The target is a transcriptional regulator from Sphaerotilaceae with an XRE-family helix-turn-helix domain. Its binding site centres on a short glycine-tyrosine-glutamate loop between two helices, with largely nonpolar surface on either side.

Target sequence: MTTRPQTPLKRGRPPGSTSFDPATAAAFGRVVRQARLEAGISQESLAYMAGVERSYFGRVERGQNQPTLYVILKVAAALGYEAGALVTLVEQAMVEDATSAE

The binder is a nanobody (VHH), starting from this sequence: EVQLVESGGGLVQPGGSLTLSCAASGFTFSNYIMAWYRQAPGKKRELVAGIMPNGDTNYADSVKGRFTISRDNAKNSVYLQMNSLRAEDTAVYYCAARPRITADDLTPKIYWGQGTLVTVSS

Residues are numbered sequentially along each chain, not by an antibody scheme. All structures and changes in binding here are predicted, not measured. Each mutant is made from the best binder so far, called the template, and compared with it.

## Mutant 1: position 101

We begin in CDR3, with valine in place of Ile101. The isoleucine packs against target Tyr81, and its backbone hydrogen-bonds to the backbone of target Gly80 and Glu82. The predicted consequence is strengthened binding, and this mutant becomes the template.

Valine keeps these contacts, and binder Arg100 now also lies against Tyr81. A smaller side chain that is still beta-branched may let the two loops settle together.

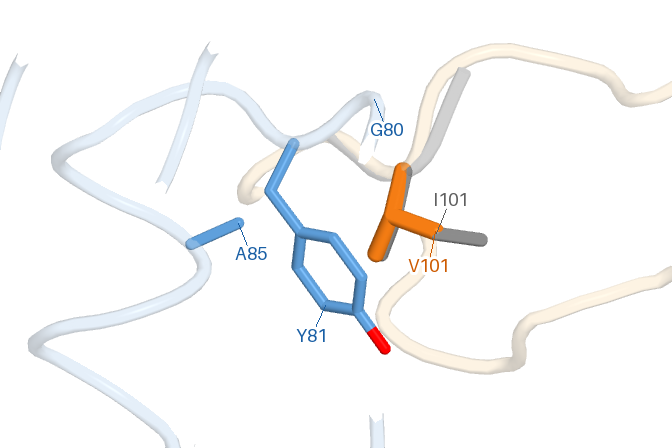
Valine in place of Ile101 near target Gly80, Tyr81 and Ala85, with the old side chain gray, the new one orange and target residues blue. Each close-up shows one of several predicted models, with close polar atoms joined by dashes; the discussion ignores those that don't recur across predictions.

## Mutant 2: position 101

Next comes tryptophan in place of Val101, which pairs with the target loop and touches its Tyr81. As a variant of the template, this is predicted to be a far weaker binder.

No reliable bound arrangement emerges. The indole is probably too bulky for a place where two backbones must meet.

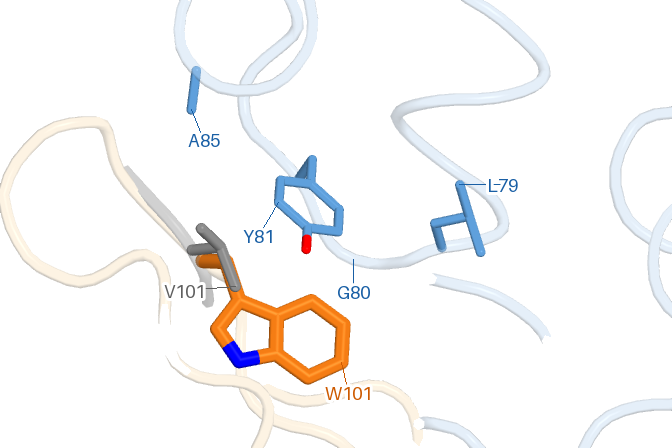
Tryptophan in place of Val101, with target Leu79, Gly80, Tyr81 and Ala85.

## Mutant 3: position 108

Here we have glycine in place of Pro108, a CDR3 residue that only grazes target Glu38 and Tyr81. On this prediction, the mutation would make binding much weaker.

The complex cannot be modelled with confidence. Such faint contacts do not explain the loss, but proline restricts a backbone while glycine frees it, so Pro108 may hold CDR3 in shape.

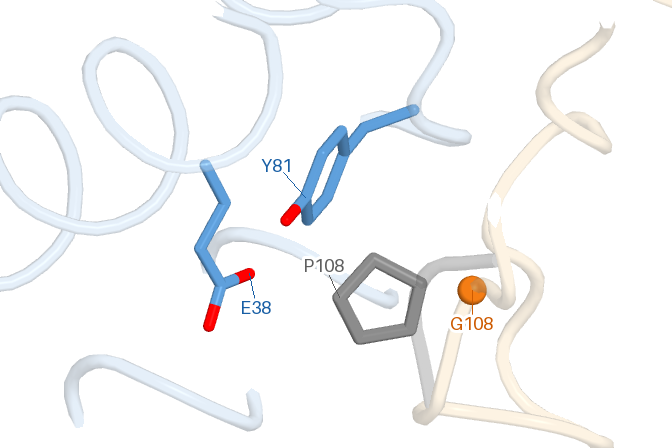
Glycine in place of Pro108, with target Glu38 and Tyr81.

## Mutant 4: position 101

Consider leucine in place of Val101, the residue resting on target Tyr81. In this variant, the modelled interaction with the target is greatly weakened.

The binder's placement becomes uncertain. Leucine is hydrophobic like valine, but it is longer and branches farther from the backbone, which suggests that shape matters here.

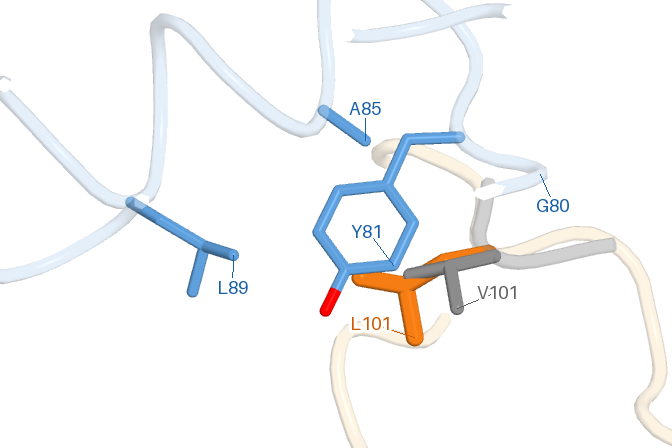
Leucine in place of Val101, with target Gly80, Tyr81, Ala85 and Leu89.

## Mutant 5: position 100

This mutant has asparagine in place of Arg100, a CDR3 residue lying against target Tyr81 and Glu82. The resulting binder is a far weaker predicted hit than the template.

No dependable pose is found. Asparagine lacks both the reach and the positive charge that probably suit arginine to a neighbouring glutamate.

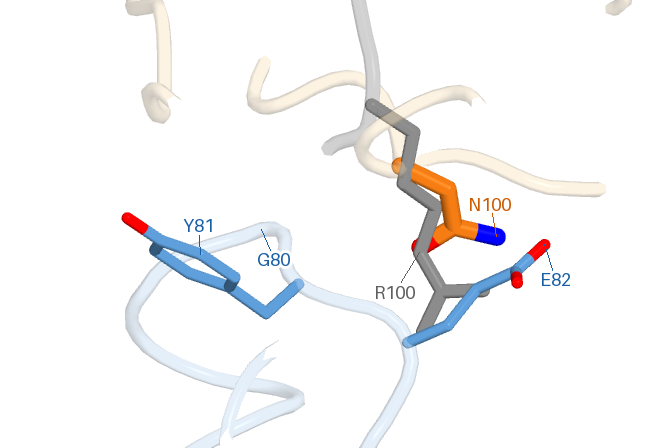
Asparagine in place of Arg100, with target Gly80, Tyr81 and Glu82.

## Mutant 6: positions 101 and 110

Two CDR3 mutations come together: isoleucine in place of Val101, which touches target Tyr81, and leucine in place of Ile110, which brushes target Glu38 and Ala39. Of the two designs, the better predicted binder is the template, by a wide margin.

Ile101 keeps the loop contacts and Leu110 packs against target Ala39, but binder Leu106 loses target Thr88. Isoleucine has already fared worse than valine at 101, so the loss cannot be assigned to Leu110 alone.

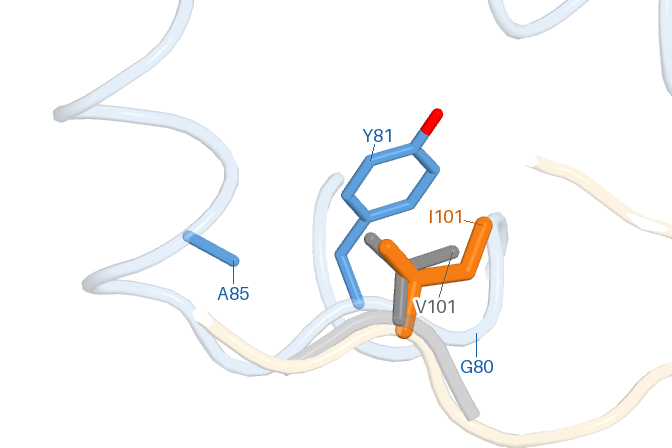
Isoleucine in place of Val101, with target Gly80, Tyr81 and Ala85.

## Mutant 7: position 101

Now take proline in place of Val101, whose backbone bonds to target Gly80 and Glu82. The computed consequence is severely weakened binding.

No convincing complex results. Proline has no amide hydrogen to donate, and its ring constrains the chain, so it probably disrupts the backbone pairing.

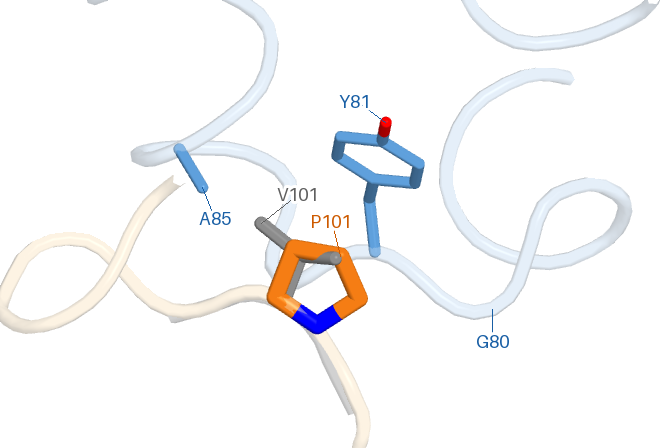
Proline in place of Val101, with target Gly80, Tyr81 and Ala85.

## Mutant 8: positions 33 and 106

This mutant carries valine in place of Ile33 in CDR1 and threonine in place of Leu106 in CDR3. Ile33 touches target Gly80, while Leu106 covers Ala85, Thr88 and Leu89 on a target helix. The variant is expected to be a much weaker binder than the template.

Val33 scarcely reaches the target, and Thr106 keeps only Leu89. Binder Leu47 and Arg100 lose target Ile41 and Tyr81 respectively, and binder Arg98 loses its hydrogen bond to target Leu79. The shorter side chains seem to loosen the interface broadly, though their effects cannot be separated.

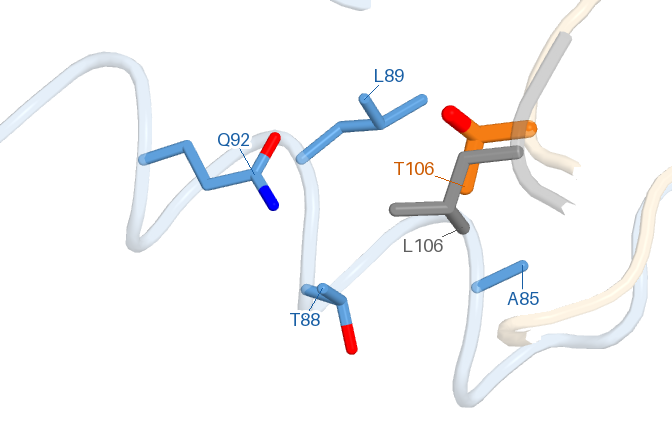
Threonine in place of Leu106, with target Ala85, Thr88, Leu89 and Gln92.

## Mutant 9: position 100

The mutation is lysine in place of Arg100, which contacts target Tyr81 and Glu82. On this prediction, binding would be about the same, and the template keeps arginine.

Lysine touches the same residues. A long, positive side chain appears sufficient, with no special need for the guanidinium group.

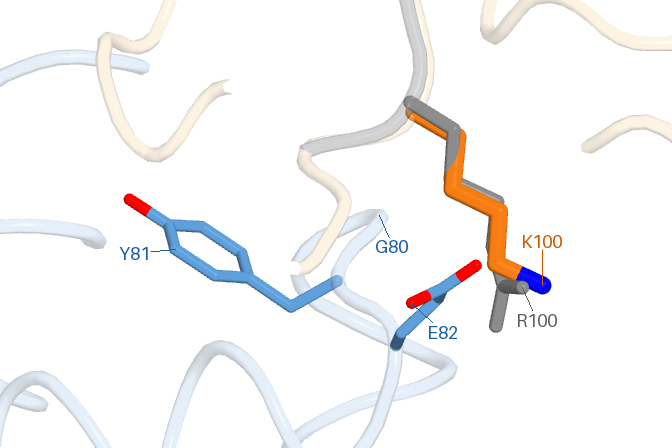
Lysine in place of Arg100, with target Gly80, Tyr81 and Glu82.

## Mutant 10: position 101

Next is serine in place of Val101, the neighbour of target Tyr81. In the serine variant, the predicted interaction is sharply weakened.

The binder cannot be placed reliably. Small size is apparently not enough: serine gives up valine's nonpolar surface and its preference for an extended backbone.

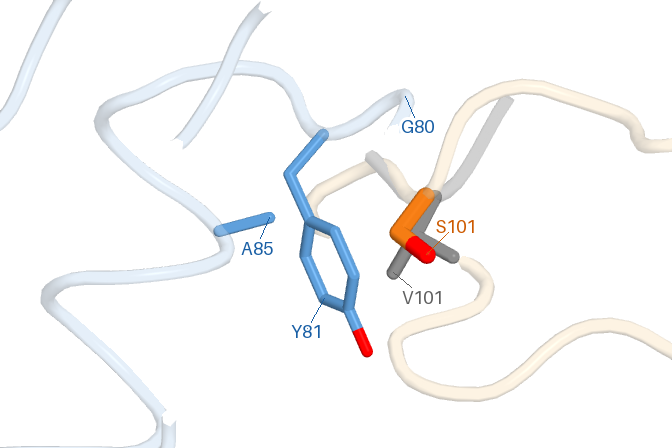
Serine in place of Val101, with target Gly80, Tyr81 and Ala85.

## Mutant 11: position 100

Here glycine stands in place of Arg100, which runs alongside target Tyr81 and Glu82. The binder with glycine is computed to be a much weaker hit than the template.

Its bound position is unresolved. Losing the side chain removes packing and charge, and may also make the backbone too mobile next to binder Val101.

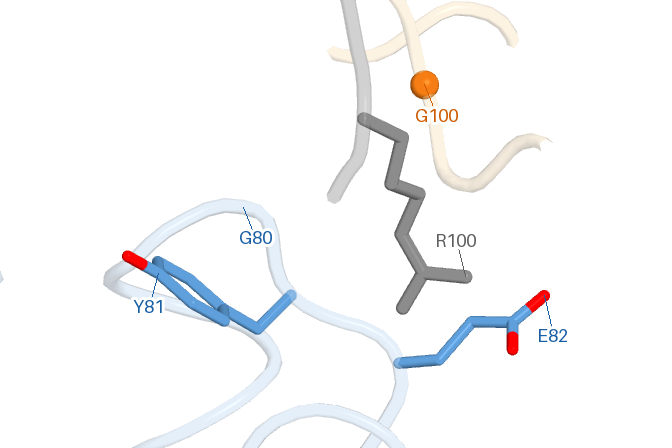
Glycine in place of Arg100, laid onto the template's pose, with target Gly80, Tyr81 and Glu82.

## Mutant 12: position 58

In CDR2 we have tyrosine in place of Asn58, which touches target Met49. Between template and mutant, the better predicted binder is the mutant, and Tyr58 is carried forward.

Tyrosine keeps Met49 and also reaches target Ile41. Its ring probably spans these hydrophobic side chains as a short, polar amide cannot.

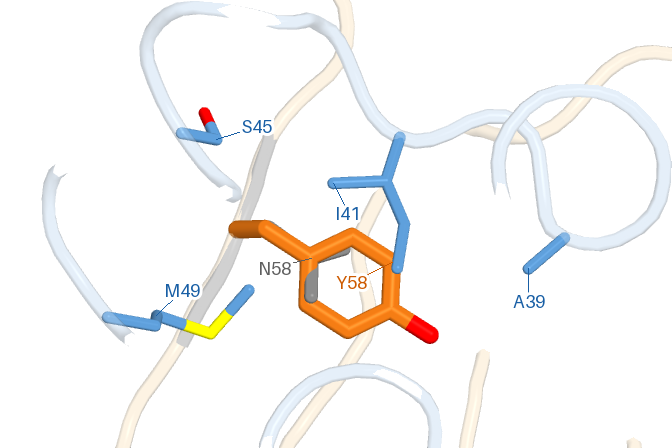
Tyrosine in place of Asn58, with the old binder laid onto the new pose beside target Ala39, Ile41, Ser45 and Met49.

## Mutant 13: position 58

Now consider valine in place of Tyr58, which lies across target Ile41 and Met49. The predicted consequence is greatly weakened binding.

Valine touches target Ser45 and Met49 but misses Ile41. The position seems to need reach as well as nonpolar character.

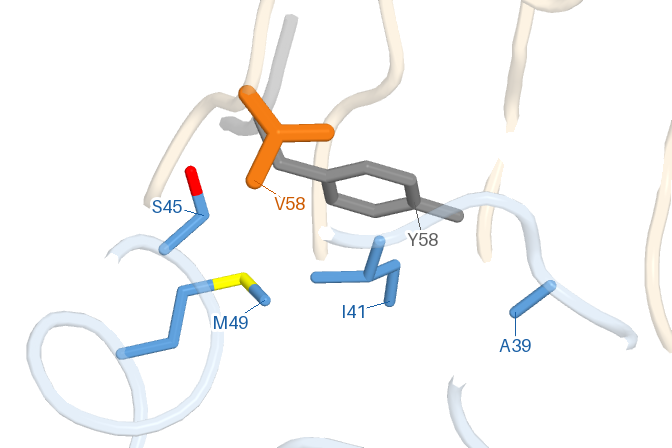
Valine in place of Tyr58, with target Ala39, Ile41, Ser45 and Met49.

## Mutant 14: position 101

Isoleucine returns in place of Val101, against target Tyr81, this time with binder Tyr58 present. As a variant of the template, it is a weaker predicted binder.

The backbone bonds and Tyr81 packing persist, so the contacts do not explain the difference. The result agrees with the first mutant, and the extra carbon may simply fit less well.

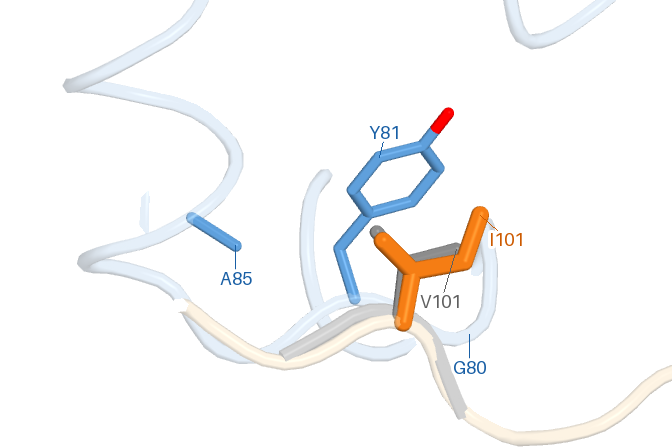
Isoleucine in place of Val101, with target Gly80, Tyr81 and Ala85.

## Mutant 15: positions 56 and 103

This mutant combines isoleucine in place of Asp56 in CDR2 with valine in place of Ala103 in CDR3. Asp56 touches target Met49, and the backbone of Ala103 hydrogen-bonds to target Glu82. On this prediction, the pair would make binding stronger, and both enter the template.

Ile56 contacts target Tyr48 as well as Met49. Val103 keeps the hydrogen bond and adds packing against target Gly84 and Ala85. Each plausibly buries more nonpolar surface, but neither is tested alone.

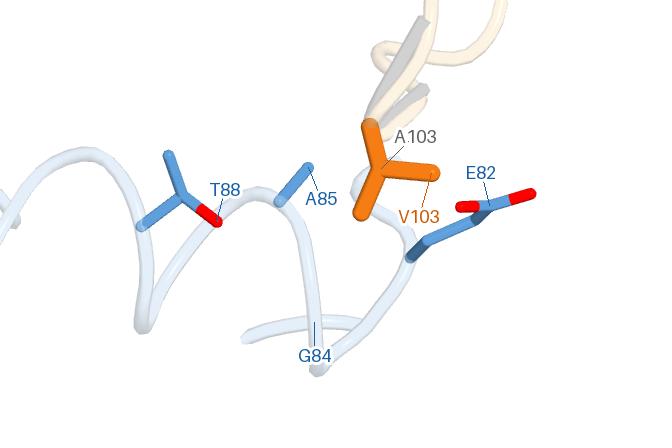
Valine in place of Ala103, with target Glu82, Gly84, Ala85 and Thr88.

## Mutant 16: position 101

Take phenylalanine in place of Val101, which sits along the target loop from Gly80 to Glu82. In this variant, the computed interaction is much weakened.

The binder shifts, and Phe101 meets target Met94 instead. Binder Arg100, Val103 and Leu106 lose their packing with target Glu82, Ala85 and Leu89 respectively. The ring probably cannot fit where valine does.

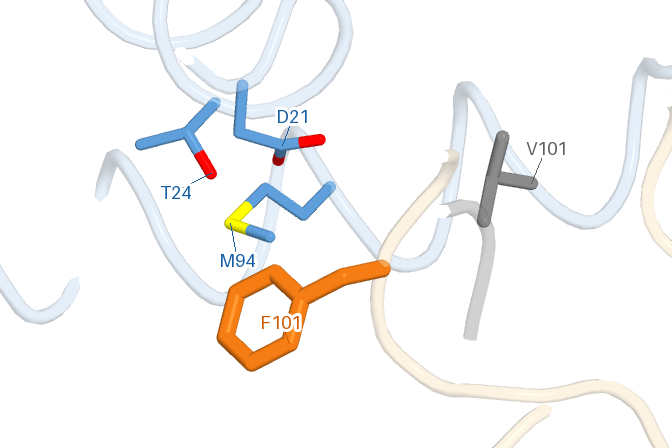
Phenylalanine in place of Val101, with the old binder laid onto the new pose beside target Asp21, Thr24 and Met94.

## Mutant 17: position 106

Here serine is in place of Leu106, which rests on target Ala85 and Leu89. This binder is a far weaker predicted hit than the template.

Serine makes no lasting contact with the target. It is likely too short and polar to cover this hydrophobic face of the helix.

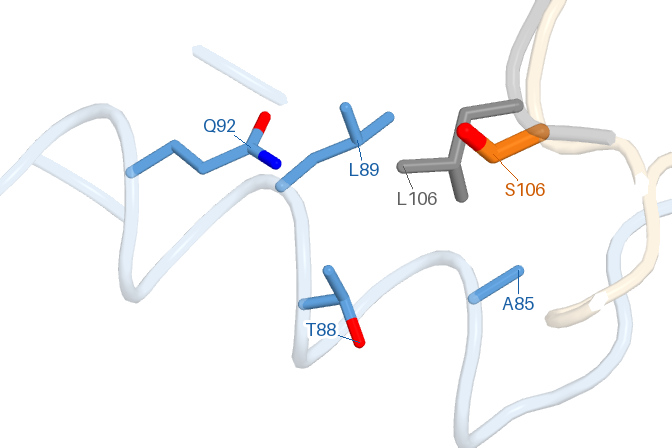
Serine in place of Leu106, with target Ala85, Thr88, Leu89 and Gln92.

## Mutant 18: positions 99 and 100

CDR3 receives aspartate in place of Pro99 and tyrosine in place of Arg100. Pro99 only skims target Gly80, while Arg100 in this template packs against target Glu82 and forms a salt bridge with it. Of the two designs, the template is the better predicted binder.

Asp99 remains at the margin. Tyr100 contacts target Gly80, Tyr81 and Glu82, and binder Leu106 gains target Thr88, but the salt bridge is gone. The added packing may not repay the lost positive charge, the lost proline, or both.

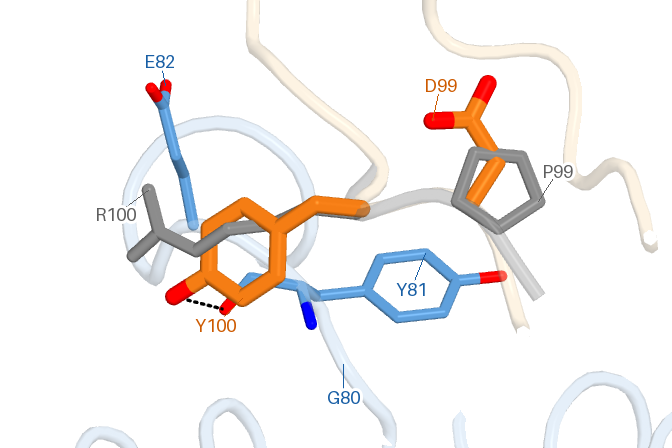
Tyrosine in place of Arg100 and aspartate in place of Pro99, with target Gly80, Tyr81 and Glu82.

## Mutant 19: position 29

In CDR1 we have valine in place of Phe29, which has no stable contact with the target. The predicted consequence is roughly preserved binding, and the template keeps phenylalanine.

Val29 has no stable contact either, which probably explains the tolerance, although binder Ile56 loses its packing with target Met49.

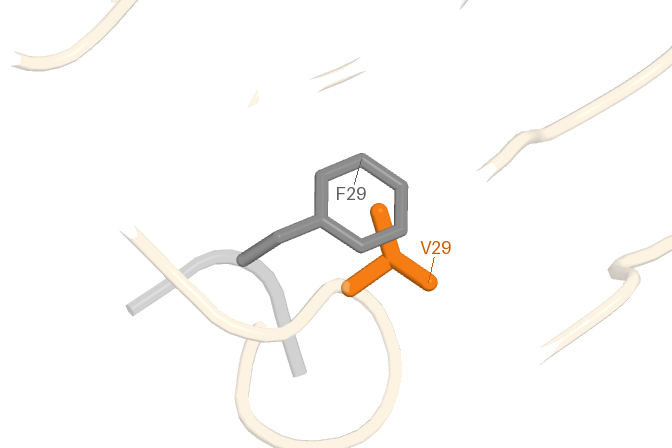
Valine in place of Phe29, with no target residue near enough to be drawn.

## The resulting design

The best design has isoleucine in place of Asp56, tyrosine in place of Asn58, valine in place of Ile101 and valine in place of Ala103. It is predicted to bind far better than the starting nanobody, and its interface is modelled with confidence.

Final sequence: EVQLVESGGGLVQPGGSLTLSCAASGFTFSNYIMAWYRQAPGKKRELVAGIMPNGITYYADSVKGRFTISRDNAKNSVYLQMNSLRAEDTAVYYCAARPRVTVDDLTPKIYWGQGTLVTVSS

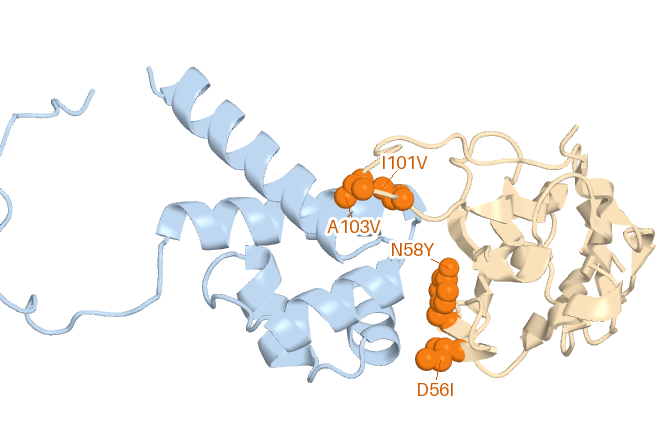
The whole final complex, with the target pale blue, the binder pale orange and the side chains that differ from the start as orange spheres.

The predictions favor a CDR3 that pairs backbone to backbone with target Gly80 and Glu82. Binder position 101 makes this pairing and does best with a small, beta-branched, nonpolar side chain: valine leads, isoleucine trails, and leucine, serine, proline, phenylalanine and tryptophan fare far worse. Beside it, position 100 does best with a long, positive residue, arginine or lysine, facing target Glu82.

On the flanks, the predictions favor hydrophobic side chains large enough to reach the target. Binder Val103 and Leu106 cover the target helix around Ala85 and Leu89, while Ile56 and Tyr58 cover target Ile41, Tyr48 and Met49, though Ile56 and Val103 are supported only as a pair. Binder Tyr37, Leu47, Met52 and Thr102 complete the interface and are untested. The changes to avoid are bulk or polarity at 101, short side chains at 58, 100 or 106, and glycine in place of Pro108, a residue that seems to matter despite hardly meeting the target.